Scientist: The target is acetyl-coenzyme A synthetase from Peptococcaceae, possibly just one domain of it: MGVCSLRAVQEEMGLIDGRQRDGIVVDRQFVSYFLIESALLEYPGVIEAGAVSDCVDRQDPAESQVLRIFLSLDDSVKVDFEALQEGVKEYIRRKFGFKGPIIVREREKLPMTRSGKIMRTILKEWS

The starting binder is a nanobody, numbered sequentially along its chain: QVQLVESGGGLVQAGGSLRLSCAASGSIFSILWMGWYRQAPGKQRELVAVIHSSGYILYADSVEGRSTISSDNAKNTVYLQLSSLKPEDTAVYYCNAAASTSGSPGSLPSYWGQGTQVTVSS

This is the structural model for those sequences.
């Protein structure tokens, strides 16, 4: 009755010595959530970005990953969110090569520490 | 690999117009977006207008109705027509683009131009 996890895949890749790292696997390369978030901050209209993932097939974790993106948008810009999210998905696919489902949601504000870091555990609860 | 060169800035009286151009050159396979940001002294850089390869366009509220962004894809060039200019439009205008040098996934860096000064006098 286990939960789908990338831990075994990451361990086989030599990335970890026990604890799963925060990121996705694309073509046997590790891509951190931080790298994804940093790239999204370059996307026009995005002011905060948070990334988390899960997988849905315990027998094929790396090929069943789902990437979940939360964005906070610039209030001083007129944004059609439906068009923006399709562009964000295209940007992620082209920049990182990720081929799985990408779910993009808008939030007024992302969960951050006082120092401005994404509170990943809270972000995962939103998924 | 890709260079962005802005032109068309200068000094203009309030109520006037300017057309900014940004040409992308170098090893370009495709461009995902091109557009303009600006930075006034003592302020953070802010979005002005961006056009996406799909045709989707973003405008800052501060220039909506007074600006038009367009592209000439054959020349890898974007234009920003600014009209009814105000002194608060005074800033350095920077071109920004996301472009790839190959059709392979995994590389889509963003680029910035050197900036062009727009000064609106009253």
């Amino acid at each position: 009755m286990g939960v789908c996890s990338l831990r075994a895949v990451q361990e086989e890749m030599g990335l970890i010595d026990g604890r799963q790292r925060d990121g996705i696997v694309v073509d046997r390369q590790f891509v951190s959530y931080f790298l994804i978030e940093s790239a999204l901050l370059e996307y026009p209209g995005v002011i905060e970005a948070g990334a988390v993932s899960d997988c849905v097939d315990r027998q094929d974790p790396a090929e069943s990953q789902v990437l979940r993106i939360f964005l906070s948008l610039d209030d001083s810009v007129k944004v059609d969110f439906e068009a923006l999210q399709e562009g964000v998905k295209e940007y992620i696919r082209r920049k990182f090569g990720f081929k799985g489902p990408i779910i993009v949601r808008e939030r007024e504000k992302l969960p951050m520490t006082r120092s401005g870091k994404i509170m990943r555990t809270i972000l995962k609860e939103w998924s | 690999q890709v260079q962005l060169v802005e032109s068309g800035g200068g000094l203009v009286q309030a109520g006037g117009s300017l057309r900014l151009s940004c040409a992308a050159s170098g090893s370009i396979f495709s461009i995902l977006w091109m557009g303009w940001y600006r930075q006034a002294p003592g302020k953070q850089r802010e979005l002005v207008a961006v056009i996406h390869s799909s045709g989707y366009i973003l405008y800052a509220d501060s220039v909506e109705g007074r600006s038009t962004i367009s592209s000439d894809n054959a020349k890898n060039t974007v234009y920003l027509q600014l009209s009814s200019l105000k002194p608060e439009d005074t800033a350095v205008y920077y071109c920004n683009a996301a472009a790839s040098t190959s059709g392979s996934p995994g590389s889509l860096p963003s680029y910035w131009g050197q900036g062009t000064q727009v000064t609106v006098s009253s």

Where do they meet?

Colleague: Every structure and binding effect here is predicted, and none is measured. The target offers a patch around Glu42, Tyr43 and Pro44, a loop from Asp75 to Asp80, and a helical stretch bearing Ala83, Leu84, Glu90, Tyr91, Arg94 and Lys95. The binder's CDR1 and CDR3 mainly face the Tyr91 end, while CDR2 and nearby framework cover Pro44 and the loop. Each trial is compared with the incumbent, the best design so far.

Scientist: What does Y56N, in CDR2, do in the first trial?

Colleague: It ranks worse, so the start remains the incumbent. The binder's Tyr56 hydrogen-bonds to the backbone of target Asp80 and rests against Asp80, Ala83 and Leu84. The shorter asparagine keeps only Ala83. Elsewhere, binder Leu58 loses target Val79, and binder Ser110 loses its hydrogen bond to target Glu42, so the cost may not be purely local.

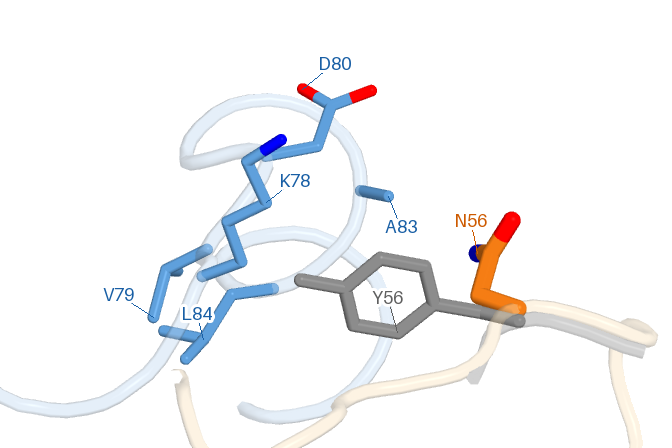
Y56N near target Asp80, Ala83 and Leu84, with the old side chain gray, the new one orange and target residues blue. These views use one predicted model apiece and draw its polar contacts as dashes; a bond that most other predictions lack is treated as absent in the text.

Scientist: What about Y59F in CDR2 with L108Q in CDR3?

Colleague: The pair is far less likely to bind, by the model, and is dropped. No reliable placement emerges. In the incumbent, Tyr59 bonds backbone to backbone with target Lys78, which phenylalanine could also do. The binder's Leu108 lies against target Tyr91, Arg94 and Lys95, where polar glutamine may suit the ring and hydrocarbon stems poorly. That suspicion is untested, since both changed together.

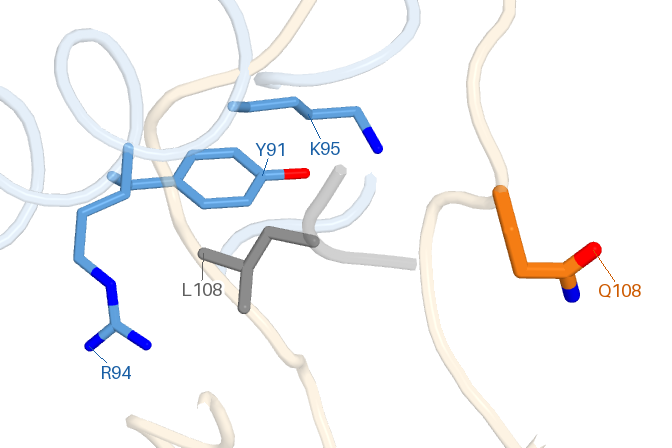
L108Q, with the variant laid onto the earlier pose, beside target Tyr91, Arg94 and Lys95.

Scientist: And L32K in CDR1 with G106I in CDR3?

Colleague: Computed binding drops sharply, and neither is kept. The binder adopts a different pose. Its Leu32 lay against target Glu90 and Tyr91, whereas Lys32 forms a salt bridge with target Asp60 and touches Glu63. Binder Gly106 had a backbone hydrogen bond to target Arg94, but Ile106 finds no lasting contact. Either the new charge or the branched bulk could upset the original fit.

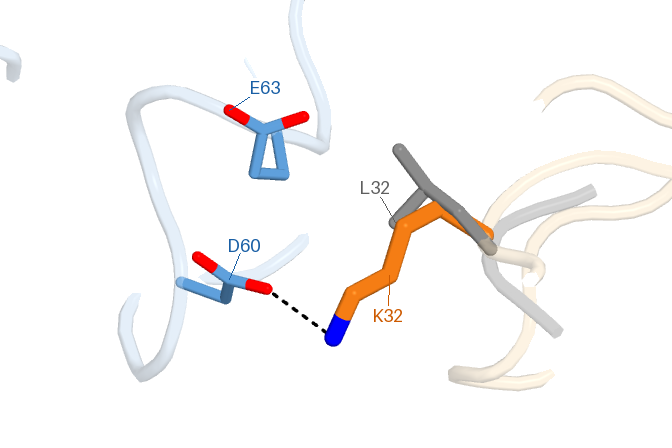
L32K, with the old binder laid onto the new pose, beside target Asp60 and Glu63.

Scientist: How does S53I, in CDR2, fare?

Colleague: It is predicted to diminish binding and is set aside. The binder's Ser53 only grazes target Glu90, and isoleucine only grazes target Arg94, so the added hydrophobic surface apparently finds little to cover. Binder His52 gains packing against target Tyr43, while binder Leu47 loses target Val77.

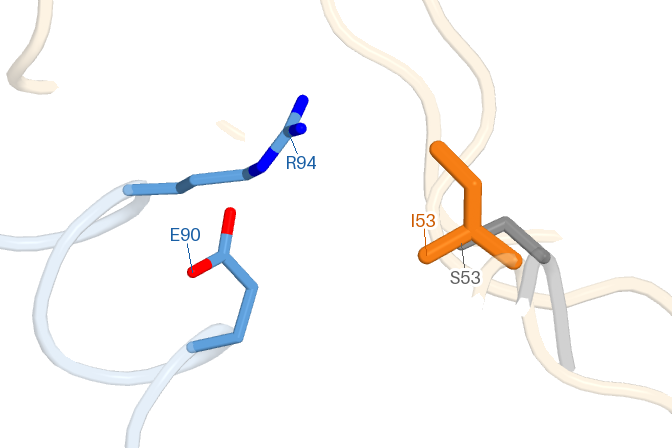
S53I near target Glu90 and Arg94.

Scientist: What happens with L58Y in CDR2 and S110N in CDR3?

Colleague: They rank far worse, and the start stays. The model cannot place this variant with confidence. The binder's Leu58 had nestled among target Pro44, Val77 and Val79, and its Ser110 had hydrogen-bonded to target Glu42. A rigid tyrosine ring may crowd that hydrophobic patch, though the trial cannot separate the substitutions.

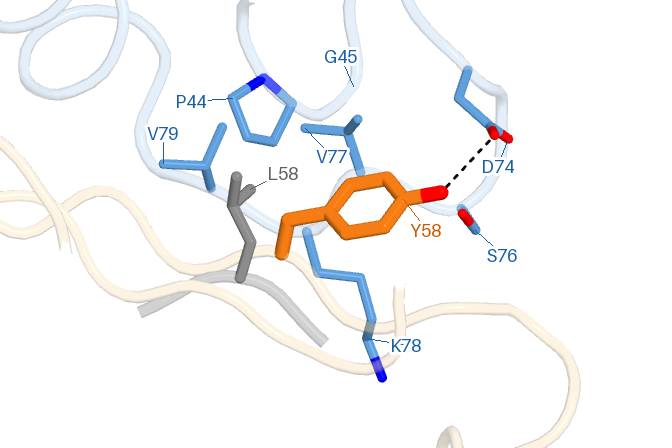
L58Y near target Pro44, Val77 and Val79.

Scientist: And L58M on its own?

Colleague: It is predicted to stabilize the complex and becomes the incumbent. The binder's Met58 keeps target Pro44 and Val77 but gives up Val79, so added contact does not explain the gain. Perhaps a flexible, unbranched hydrophobic chain settles onto this surface more comfortably than leucine.

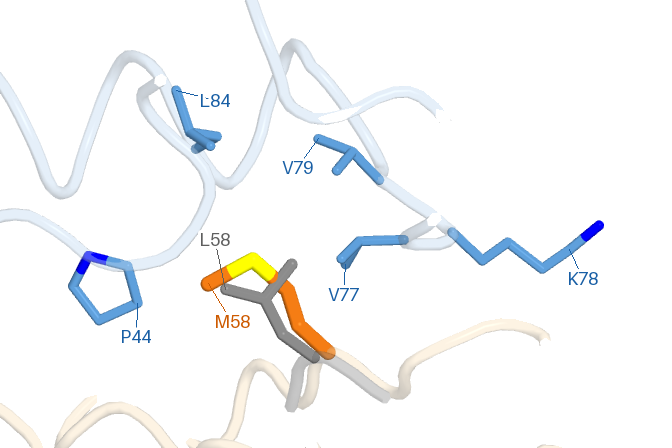
L58M among target Pro44, Val77, Val79 and Leu84.

Scientist: What comes of adding H52F in CDR2 and P109H in CDR3?

Colleague: Computed binding goes up, and both join Met58 in the new incumbent. The binder's His52 touched and hydrogen-bonded to target Tyr43. Phenylalanine gives up that bond but lies against both Tyr43 and Pro44, ring surfaces well suited to a nonpolar partner. Binder position 109 merely brushes target Lys95 before and after. Phe52 is the more visible explanation, but removing a proline could reshape CDR3, so neither gets sole credit.

Elsewhere, target Leu84 passes from binder Tyr56 to Met58. The hydrogen bonds from binder Gly106 to target Arg94 and from binder Ser110 to target Glu42 disappear.

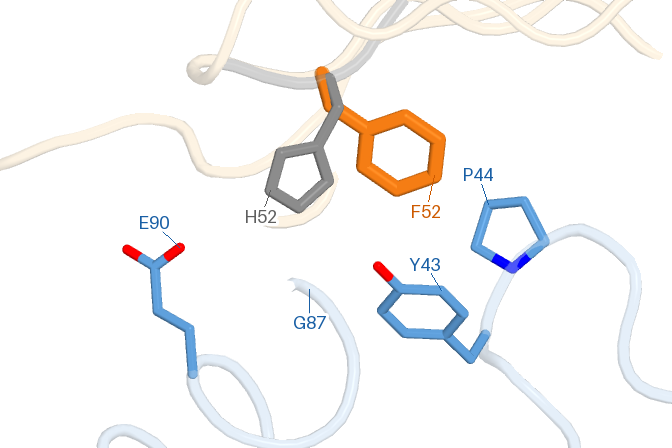
H52F beside target Tyr43 and Pro44.

Scientist: What does S110D do?

Colleague: It ranks about the same, so the incumbent holds. The binder's Ser110 now hardly reaches target Glu42. Aspartate makes contact but puts negative charge beside negative charge. The two effects may cancel, or this edge of the interface may matter little.

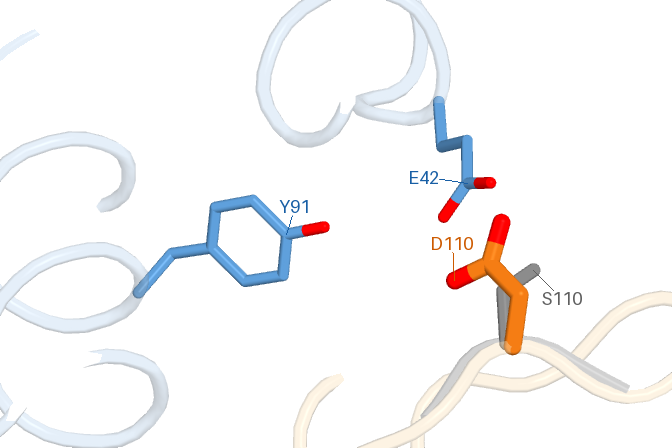
S110D near target Glu42 and Tyr91.

Scientist: How about L108I?

Colleague: Computed binding is essentially unchanged, and leucine stays. The binder's Ile108 still lies along target Arg94 and Lys95 and keeps the backbone hydrogen bond to Lys95. It loses Tyr91, while binder Gly106 regains its bond to target Arg94. Either hydrophobic shape seems able to cover those long side chains.

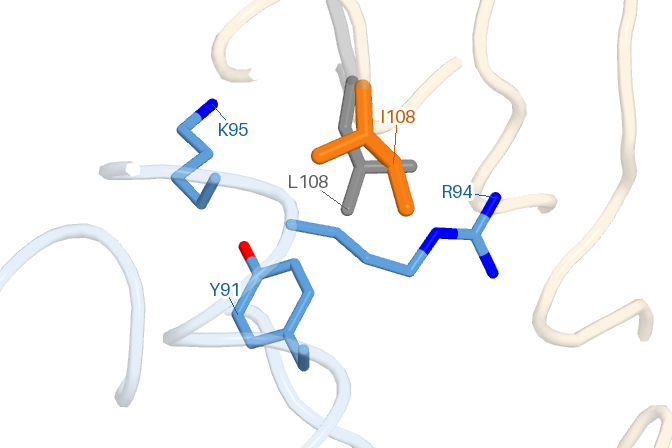
L108I beside target Tyr91, Arg94 and Lys95.

Scientist: And P105D, also in CDR3?

Colleague: It is about as likely to bind, by the model, and is not adopted. Like the binder's proline, aspartate touches target Gly97, and it adds a salt bridge to target Lys99. Binder Gly106 again bonds to target Arg94, but binder Leu108 loses its packing against target Lys95. A salt bridge at the rim may earn little because water competes for both charges.

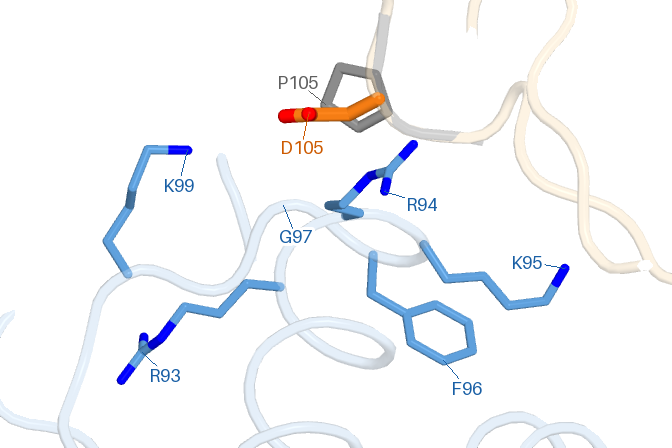
P105D near target Gly97 and Lys99.

Scientist: What if L32I is paired with Y56N?

Colleague: The ranking hardly moves, and the incumbent stays. Binder position 32 trades target Glu90 and Tyr91 for Arg94. Binder Asn56 again loses target Asp80 and keeps Ala83. Y56N ranked worse in the starting design, so its cost seems to depend on context. Ile32 may compensate, or, with Met58 now covering target Leu84, the tyrosine may matter less.

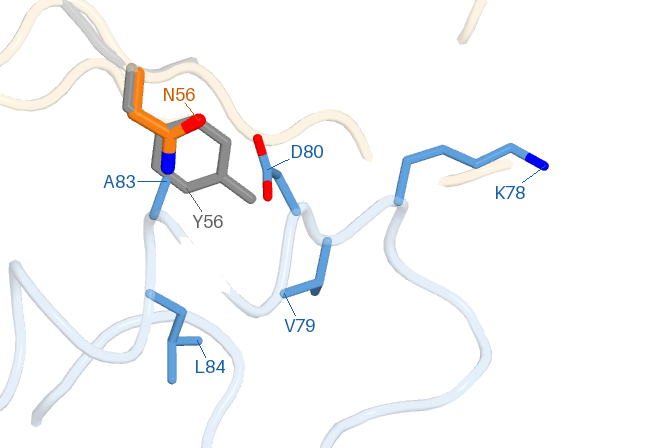
Y56N near target Asp80, Ala83 and Leu84.

Scientist: And Y56M with H109Y?

Colleague: They are predicted neither to boost nor to diminish binding, and are left out. The binder's Met56 lacks the hydrogen bond to target Asp80 but covers Ala83 and Leu84, while binder Met58 loses Leu84. That looks like neighbours exchanging a job. Binder Tyr109, like histidine, only skims target Lys95.

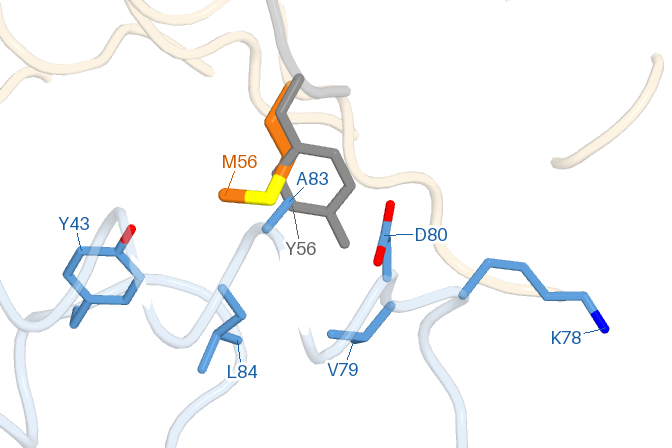
Y56M near target Asp80, Ala83 and Leu84.

Scientist: What does Y59F do alongside P105F?

Colleague: Computed binding stays about level, so neither carries forward. The binder's Phe59 preserves the backbone bond to target Lys78, which needs no side-chain hydroxyl. Binder Phe105 keeps target Gly97 and adds Arg94 without evident benefit. Tolerance of Y59F here points toward L108Q in the earlier pairing, although the backgrounds differ.

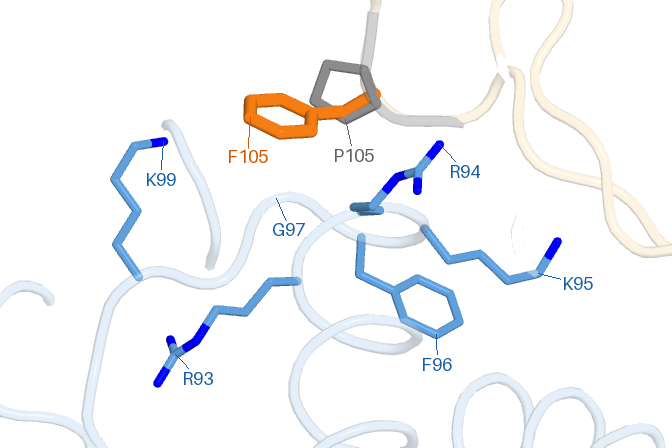
P105F near target Arg94 and Gly97.

Scientist: What about S30K in CDR1 with G106D?

Colleague: The pair ranks level with the incumbent, which stays. The binder's Ser30 hydrogen-bonds to target Arg94, whereas lysine lies against it, bringing positive charges together. Binder Gly106 has a backbone bond to target Lys95 in the incumbent, but aspartate holds no steady contact. Binder Pro105 also loses target Gly97, while binder Met58 gains target Val79. The contacts do not explain why this costs so little.

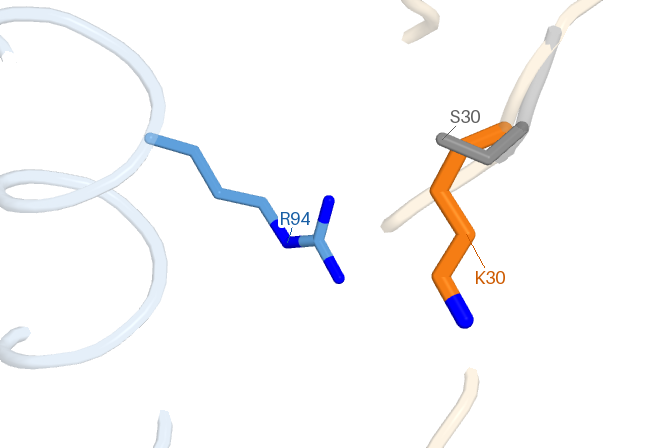
S30K beside target Arg94.

Scientist: And S110R?

Colleague: It is predicted to leave the complex about as stable, so serine stays. The binder's Arg110 reaches target Glu42 and hydrogen-bonds to its backbone, without forming a salt bridge. Since neither charge shifts the outcome, position 110 appears permissive.

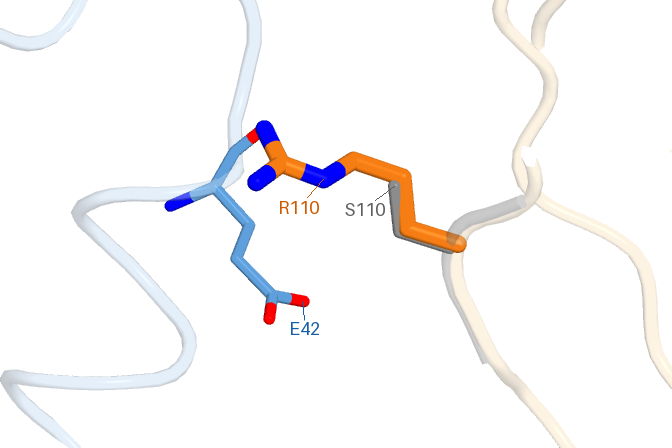
S110R beside target Glu42.

Scientist: Which design is best overall?

Colleague: The one carrying H52F, L58M and P109H, which ranks far better than the start and has a confidently predicted interface: QVQLVESGGGLVQAGGSLRLSCAASGSIFSILWMGWYRQAPGKQRELVAVIFSSGYIMYADSVEGRSTISSDNAKNTVYLQLSSLKPEDTAVYYCNAAASTSGSPGSLHSYWGQGTQVTVSS

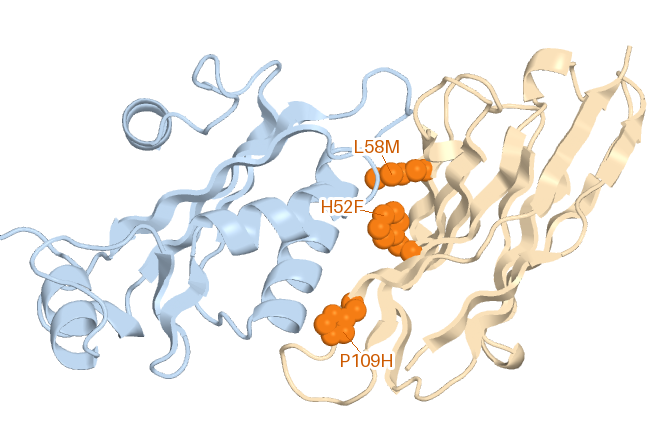
The final complex, with the target pale blue, the binder pale orange and side chains that differ from the start as orange spheres.

Scientist: So what does this target want from a binder?

Colleague: The predictions favor nonpolar cover over target Tyr43, Pro44 and Val77. That means methionine at binder position 58 and phenylalanine at 52, the latter tested only alongside His109. Binder Trp33, Leu47 and Val50 support this patch, though they were never varied. Hydrophobic side chains at binder positions 32 and 108 suit the target's Tyr91 and Arg94 region. Along the target loop, binder residues 59 and 61 make backbone bonds to Lys78 and Ser76, and binder Glu64 pairs with Lys78. Tyrosine is the safest choice at binder position 56, though replaceable in some combinations.

The predictions argue against isoleucine at binder position 53, and against the pairs Y59F with L108Q, L32K with G106I, and L58Y with S110N. Extra contacts at binder positions 105 and 110 bring no computed gain, so the fit around target Pro44 appears to matter more than added charge at the rim.